Engineer: The starting design is a nanobody with this sequence: ELQLVESGGGLVQAGGSLTVSCAASGRTPNPPAMGWSRQAPGKERELVAGISLFGGTDYADSVKGRFTISRDNAKNTLYLQMNSLKPEDTAMYYCAAVLYFIWLNPDRSNYDYWGQGTQVTVSG

Its target is the cell division ATP-binding protein FtsE from a Poribacteria bacterium: MIQVHQVSFSYGELSVLEKVSFRVERGEFAFLVGPSGAGKTTLLRLLFRDLVPTAGDMSILGQQLSELTRLSLPYFRQKIGIVFQDFKFVPHKTVQQNLALPQKLIGAKPAALRENVNKLLHQMGLAHHKDARPADISGNERQRLAIARAVINRPLLLLADAPTGDLDARLSLEMMALLDALNFQGMTILVATSDKQLAQKCNKRIIELRDGSIR

The predicted pose of the binder on its target:
């Protein structure tokens, strides 16, 4: 699963994480909770190997991240879905075109790609927006699209950098129900959030991050 | 896992209205898809309406424009509002749910969980 051992990270001389250690079990749904600036986004980027730690070791699914090469990294990333805080949609592509991108990257055939995209649009309540641009749908619909894109290739692990508690409580409940369904099917899930109340309501394990350290 | 309990069935005159409801409880009380099926005496079970977690709906042609499915995810409750009822709508109405996303389980024709049913009888 996820194993993080004594990980530190700095942007030059700016220390963000200091001797962070934790683990997440296979099939677990856990929250990484902390205030804005605690290092949550940095930690998810390290786990996705978008960043490399200054010190310490990490492994995911038995893969030591320090051993990943330019050639092996795409195979590792195919096992991981990620939802970025800013979502990173391609703004000139439609909803269905953005959702199709991960399928194109793995070389899915056009008929299978169309079927997978259409089924997931239906499940996410986005079918009526398939030809819209990401800027033209609601914030909640953009979040559903981001999760759909992260999971369309059926990853083993989902890393989600959830927005703060700006969402309607009912809508947050729907997002948690979606993640619960994915977890019930065996997906390992780690959600980074500043919304401690949301995490507490879900009765999931909480990993608390404050000032770059686990508490 | 998931328990589904229907209520609200009864006797109603043709042209009348009735709402049936389904309370969901258990480990995953807000499943990705829920729906209503019905079975009249001597007939096969027929899918009437479905609704996704995010509100996408689908209806059998025989009930379009007359029936409305809805769900309240905060209350873990599924509803079917039935208007302009006809004697041929007489059936046992069953709540059903799917706990898996369709693309991970390609056989979408089978709901995983069912309630005990509630009887709706339309007299003409």
């Amino acid at each position: 699963m996820i194993q993080v051992h004594q990980v530190s990270f700095s942007y030059g001389e700016l220390s963000v994480l200091e001797k962070v250690s934790f683990r997440v079990e296979r099939g677990e749904f856990a929250f990484l909770v902390g205030p804005s600036g605690a290092g949550k986004t940095t930690l998810l980027r390290l786990l996705f190997r978008d960043l490399v730690p200054t010190a310490g070791d990490m492994s995911i699914l038995g893969q030591q991240l320090s051993e990943l090469t330019r050639l092996s990294l795409p195979y590792f990333r195919q096992k991981i879905g990620i939802v970025f805080q800013d979502f990173k949609f391609v703004p000139h592509k439609t909803v269905q075109q953005n959702l199709a991108l991960p399928q194109k990257l793995i070389g899915a055939k056009p008929a299978a790609l169309r079927e997978n995209v259409n089924k997931l649009l239906h499940q996410m309540g986005l079918a009526h927006h398939k030809d819209a641009r990401p800027a033209d749908i609601s914030g909640n619909e953009r979040q559903r699209l981001a999760i759909a894109r992260a999971v369309i290739n059926r990853p083993l692990l989902l890393l989600a950098d959830a927005p703060t508690g700006d969402l309607d409580a009912r809508l947050s409940l729907e997002m948690m129900a979606l993640l619960d369904a994915l977890n019930f099917q065996g997906m390992t899930i780690l959600v980074a959030t500043s919304d401690k109340q949301l995490a507490q309501k879900c009765n999931k394990r909480i990993i608390e991050l404050r000032d770059g350290s686990i508490r | 896992e998931l328990q589904l309990v229907e209520s609200g069935g009864g006797l109603v005159q043709a042209g009348g209205s009735l709402t049936v409801s389904c309370a969901a409880s258990g480990r995953t009380p807000n499943p990705p898809a829920m729906g209503w099926s019905r079975q009249a005496p001597g007939k096969e079970r027929e899918l009437v309406a479905g609704i996704s977690l995010f509100g996408g709906t689908d209806y059998a042609d025989s009930v379009k424009g007359r029936f409305t499915i809805s769900r309240d995810n905060a209350k873990n409750t599924l509803y079917l509002q039935m208007n302009s009822l006809k004697p041929e709508d007489t059936a046992m109405y069953y709540c059903a749910a799917v706990l898996y996303f369709i693309w991970l389980n390609p056989d979408r024709s089978n709901y995983d969980y069912w309630g005990q049913g509630t009887q709706v009888t339309v007299s003409g």

How does the binder sit?

Analyst: All structures and outcomes here are computed predictions, and none is an assay result. Numbering is sequential along each chain, with no antibody scheme.

The site is mostly helical. In the binder's CDR2, L53 rests on target A177 and L178, while F54 lies among M124, R144, E174, M175 and L178. In CDR3, L99 and Y100 meet target F184, F101 covers Q123, M124, L178, A181 and L182, and W103 reaches a patch around L120 and R154. CDR1's P32 touches target A181, and framework N73 hydrogen-bonds to target E174.

Engineer: Taking the binder's mutations in turn, what does Y100R do?

Analyst: The tyrosine lies against target F184 and Q185. Replacing it is expected to help, and this candidate becomes the running best. Arginine keeps only the Q185 contact, so the contacts don't explain the gain, though its positive charge may suit this region.

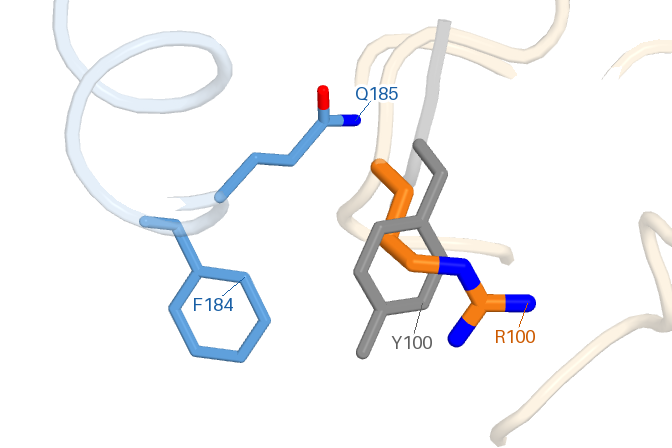
Y100R beside target F184 and Q185, with the old side chain gray, the new one orange and target residues blue. Each close-up shows one of several predicted models, with close polar atoms joined by dashes; the text counts only contacts that most of the models share.

Engineer: What about I102T, also in CDR3?

Analyst: I102 only grazes target Q123. Predicted affinity is about the same, so isoleucine stays. Threonine grazes the same residue, and binder W103 adds a contact with target K119. The side chain at 102 probably contributes little.

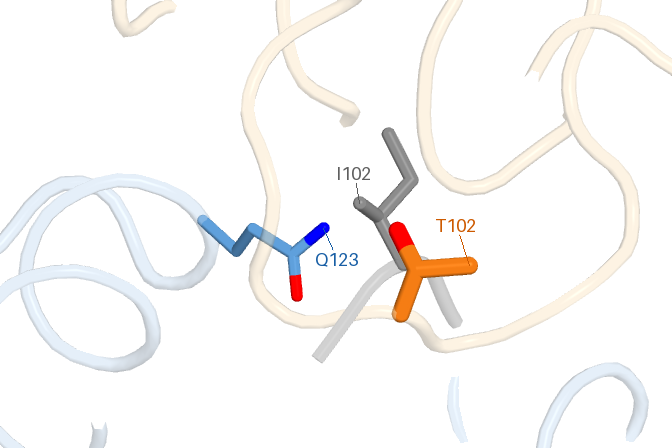
I102T next to target Q123.

Engineer: And L53M in CDR2?

Analyst: L53 sits on the target's helical A177 and L178. The candidate is less likely to bind, by the model, and is dropped. It has no reliable bound structure to inspect, but branched leucine may fit this hydrophobic surface better than the longer, more flexible methionine.

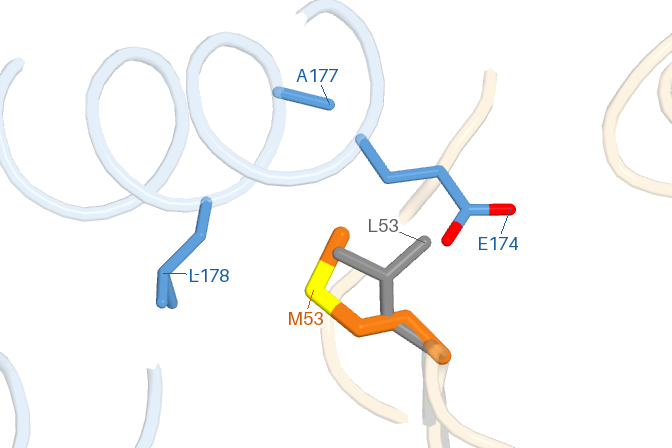
L53M near target E174, A177 and L178.

Engineer: How does F54H/I102H fare?

Analyst: F54 contacts target M124, R144, E174, M175 and L178, while I102 brushes Q123. Predicted affinity falls sharply, and neither mutation is kept. The binder cannot be placed with confidence. A smaller, polar ring among methionines and leucine is a plausible cause, but the two histidines' effects aren't separated.

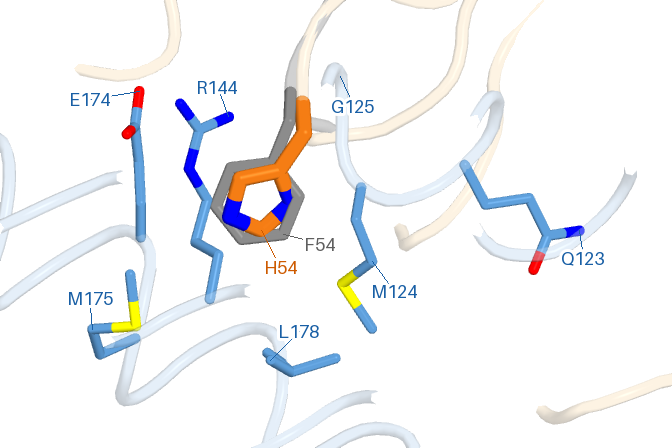
F54H laid onto the earlier design's pose, among target M124, R144, E174, M175 and L178.

Engineer: What happens with F54M alone?

Analyst: This removes the same ring from the patch around target M124, M175 and L178. The candidate is expected to be a much weaker binder, so F54 stays. No dependable pose emerges. Since methionine is also hydrophobic, the site seems to need the ring's shape and bulk too.

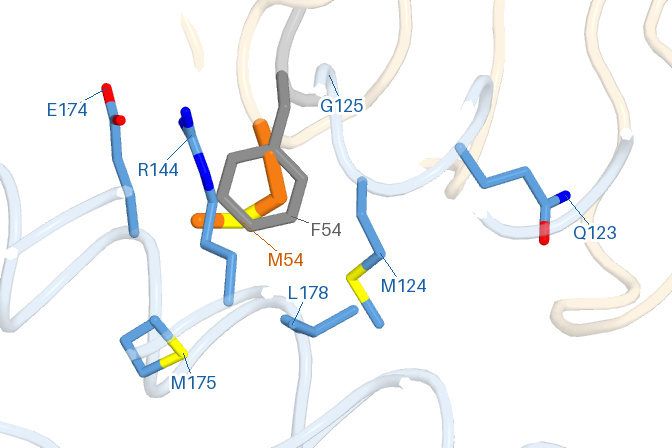
F54M among target M124, R144, E174, M175 and L178.

Engineer: What of S52E/L99F?

Analyst: S52, in CDR2, skims target H122 and Q123, and L99 leans on F184. The calculation has no real preference, leaving the running best unchanged. Glutamate skims the same pair and phenylalanine still meets F184, so the larger side chains apparently find nothing extra to grip.

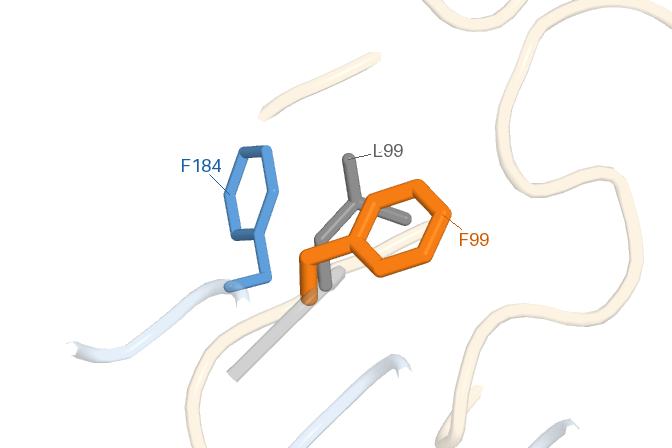
L99F beside target F184.

Engineer: And S52D/R100Y?

Analyst: S52 lightly touches target H122 and Q123, and R100 contacts Q185. The pair is strongly disfavored by the calculation and is discarded. There is no trustworthy pose to read. Restoring tyrosine presumably gives back the earlier gain. Aspartate may add a penalty, although glutamate's tolerance at 52 argues against blaming charge alone.

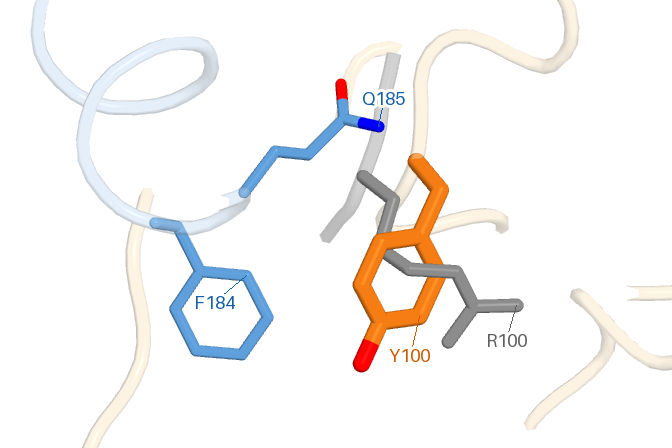
R100Y beside target F184 and Q185.

Engineer: What does P29F do in CDR1?

Analyst: P29 has no consistent contact with the target. Predicted affinity rises greatly, making this the running best. Phenylalanine reaches target M176, A177, D180, C202 and K204, probably burying surface that proline leaves uncovered. Binder R27 gains a salt bridge to target D180, F101 a backbone-to-backbone hydrogen bond with A181, and W103 a hydrogen bond to Q185. Binder F54 loses its E174 contact.

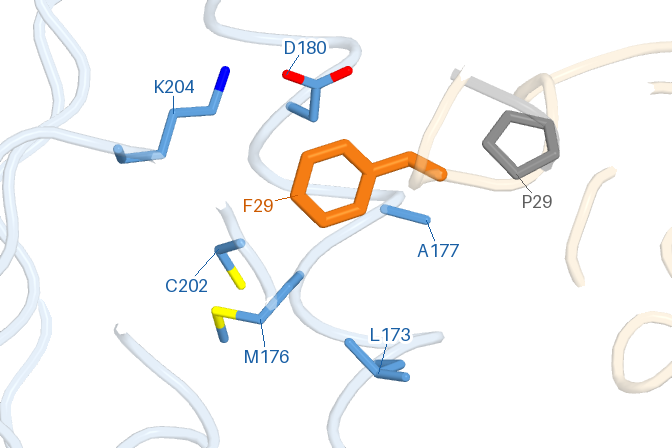
P29F with the old binder laid onto the new pose, near target M176, A177, D180, C202 and K204.

Engineer: How about R100E?

Analyst: R100 rests against target Q185. The mutation is expected to hurt badly, so arginine stays. Glutamate touches F184 and Q185, and binder W103 and L104 gain contacts with target I152 and R154, respectively. However, binder N73 loses its packing on E174, and the backbone hydrogen bonds from F101 to A181 and I102 to Q123 disappear. With arginine preferred over both tyrosine and glutamate, a preference for positive charge is a reasonable inference.

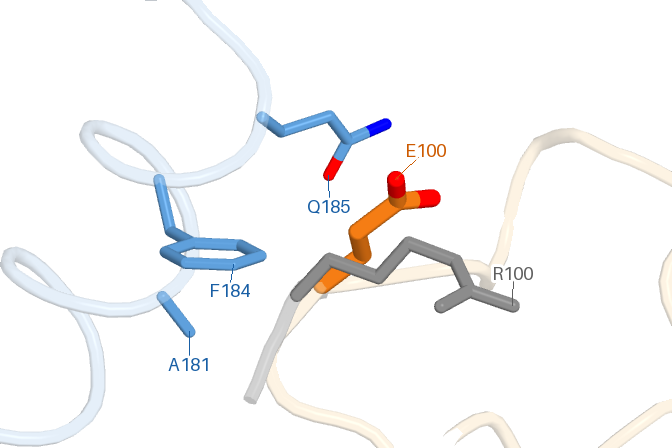
R100E near target A181, F184 and Q185.

Engineer: What comes of L99K/R108K, both in CDR3?

Analyst: L99 touches target F184, while R108 has no steady partner on the target. Predicted affinity holds roughly level, and neither is adopted. K99 still meets F184, perhaps through the hydrocarbon part of its side chain, and K108 remains unengaged.

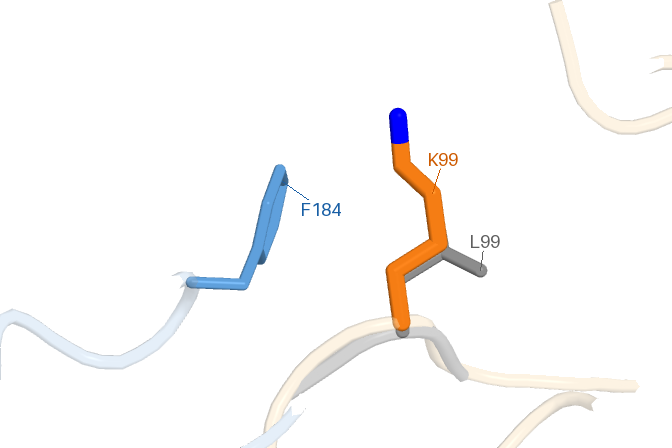
L99K beside target F184.

Engineer: And T57A/P106M?

Analyst: T57 in CDR2 just reaches target H122, and P106 in CDR3 just reaches Q123. This candidate is far more likely to bind, by the model, and becomes the running best. A57 still only grazes H122, and M106 has no stable target contact.

The differences appear elsewhere. Binder D58 now packs against target H122 and hydrogen-bonds to it. Binder W103 gains N116 but loses V151, L182 and its hydrogen bond to Q185. The loops may be settling differently, and neither mutation can be credited alone.

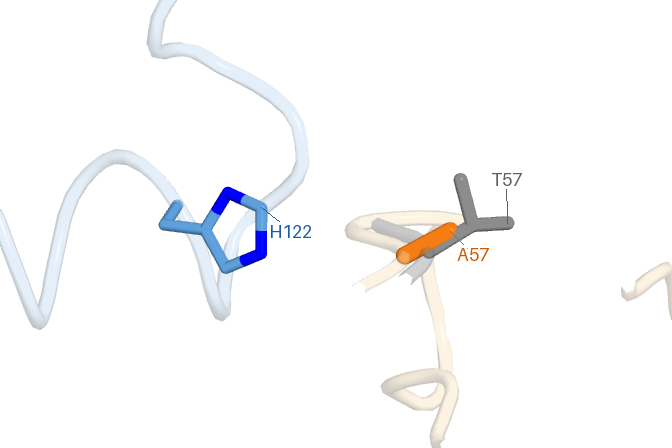
T57A next to target H122.

Engineer: How does F29L/L104D compare?

Analyst: In the running best, F29 covers target M176, A177, D180 and C202, and CDR3's L104 touches K119. Predicted binding is about equal, so the pair isn't carried forward. L29 keeps all four contacts, suggesting that an aliphatic side chain can serve there. D104 finds no steady partner, despite K119's opposite charge, and binder F101 loses its backbone hydrogen bond to Q185.

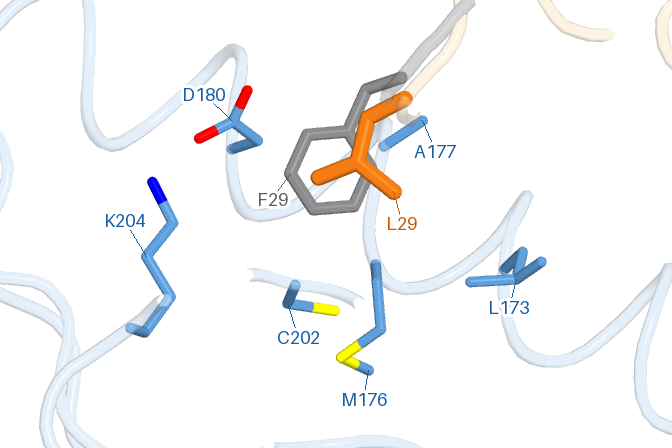
F29L near target M176, A177, D180 and C202.

Engineer: What about G56Y/W103R?

Analyst: G56 in CDR2 scarcely touches target H122, while W103 spans N116, K119, L120, I152 and R154. Predicted affinity falls steeply, and the running best stands. Y56 lies against H122, but binder D58 loses both its packing and its hydrogen bond there. R103 retains only K119. Losing the broad indole and placing a positive charge near target K119 and R154 could be costly, as could tyrosine displacing D58. Their shares can't be separated.

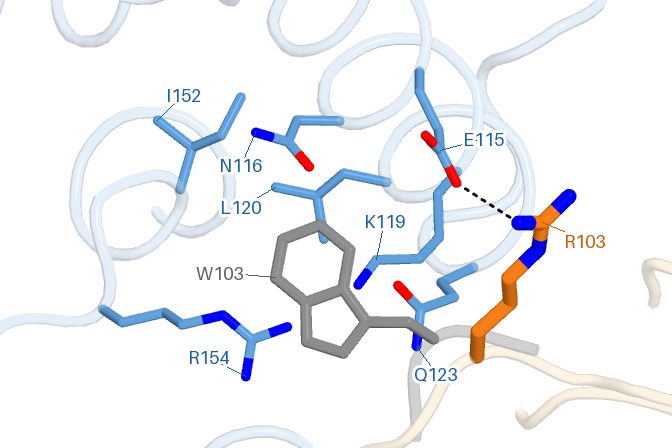
W103R among target N116, K119, L120, I152 and R154.

Engineer: What does L53N do?

Analyst: Leucine still rests on target A177 and L178. The candidate is expected to be a far weaker binder and is set aside. Asparagine only brushes E174 and A177. Binder W103 also loses I152, and N105 loses a hydrogen bond to target Q123. Taken with the methionine result, this suggests that both hydrophobicity and shape matter at 53.

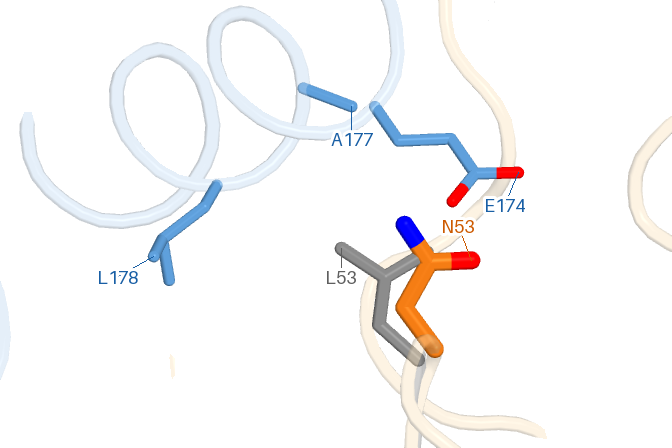
L53N near target E174, A177 and L178.

Engineer: And L104V?

Analyst: L104 lies against target K119. The mutation is expected to make little difference, so leucine remains. Valine keeps that contact, which apparently doesn't require the longer side chain.

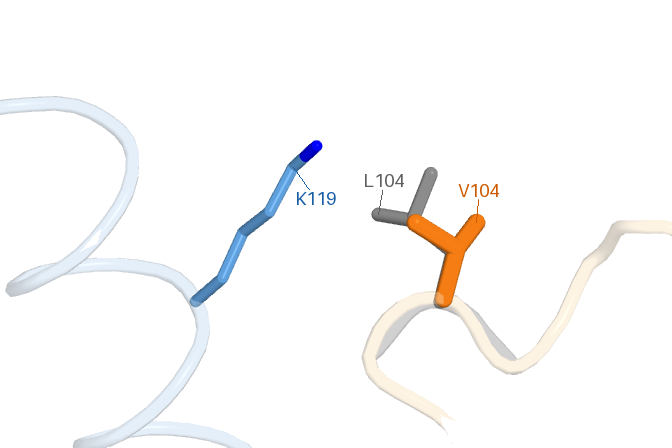
L104V beside target K119.

Engineer: How does F54Y fare?

Analyst: F54 now sits among target M124, R144, M175 and L178. Tyrosine is disfavored by the calculation and isn't kept. It holds M124 and R144 and gains E174, as does binder L53, but it loses M175 and L178. The hydroxyl probably draws the ring away from the hydrophobic part of the patch.

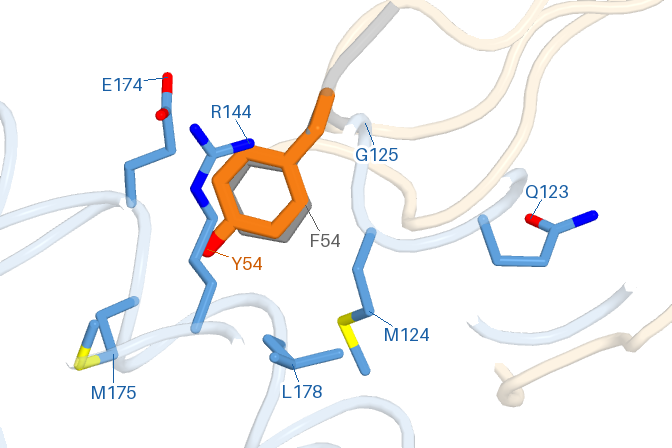
F54Y among target M124, R144, E174, M175 and L178.

Engineer: Which design comes out best overall?

Analyst: The one carrying P29F/T57A/Y100R/P106M. It is predicted to bind far better than the start, with a confidently modelled interface.

Its sequence is: ELQLVESGGGLVQAGGSLTVSCAASGRTFNPPAMGWSRQAPGKERELVAGISLFGGADYADSVKGRFTISRDNAKNTLYLQMNSLKPEDTAMYYCAAVLRFIWLNMDRSNYDYWGQGTQVTVSG

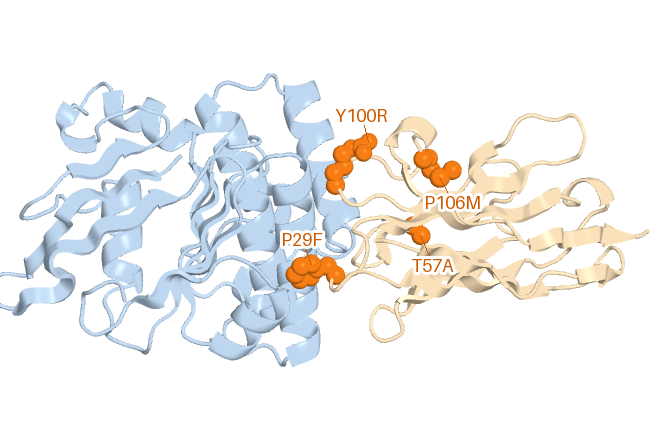
The whole final complex, with the target pale blue, the binder pale orange and side chains that differ from the start as orange spheres.

Engineer: So what does this target want from a binder?

Analyst: The predictions favor hydrophobic packing from all three loops. At binder 54 they prefer phenylalanine, against target M124, M175 and L178, and at 53 leucine, against A177 and L178. At 29 they favor a sizeable hydrophobic side chain reaching M176 and C202, with leucine apparently able to replace phenylalanine. Binder F101 and W103 supply broad aromatic contacts, although F101 is never varied and W103 changes only in a pair.

Around that packing, the calculation favors arginine at 100 and the A57/M106 combination. The modelled polar links include binder R27 to target D180, D58 to H122, N73 to E174, and S52, I102 and N105 to Q123. Binder positions 99, 102, 104 and 108 appear to tolerate some variation.

The predictions argue against methionine or asparagine at 53, methionine or tyrosine at 54, and glutamate at 100. Aspartate at 52, histidine at 54 or 102, tyrosine at 56 and arginine at 103 also call for caution, though the evidence against them comes only from paired mutations.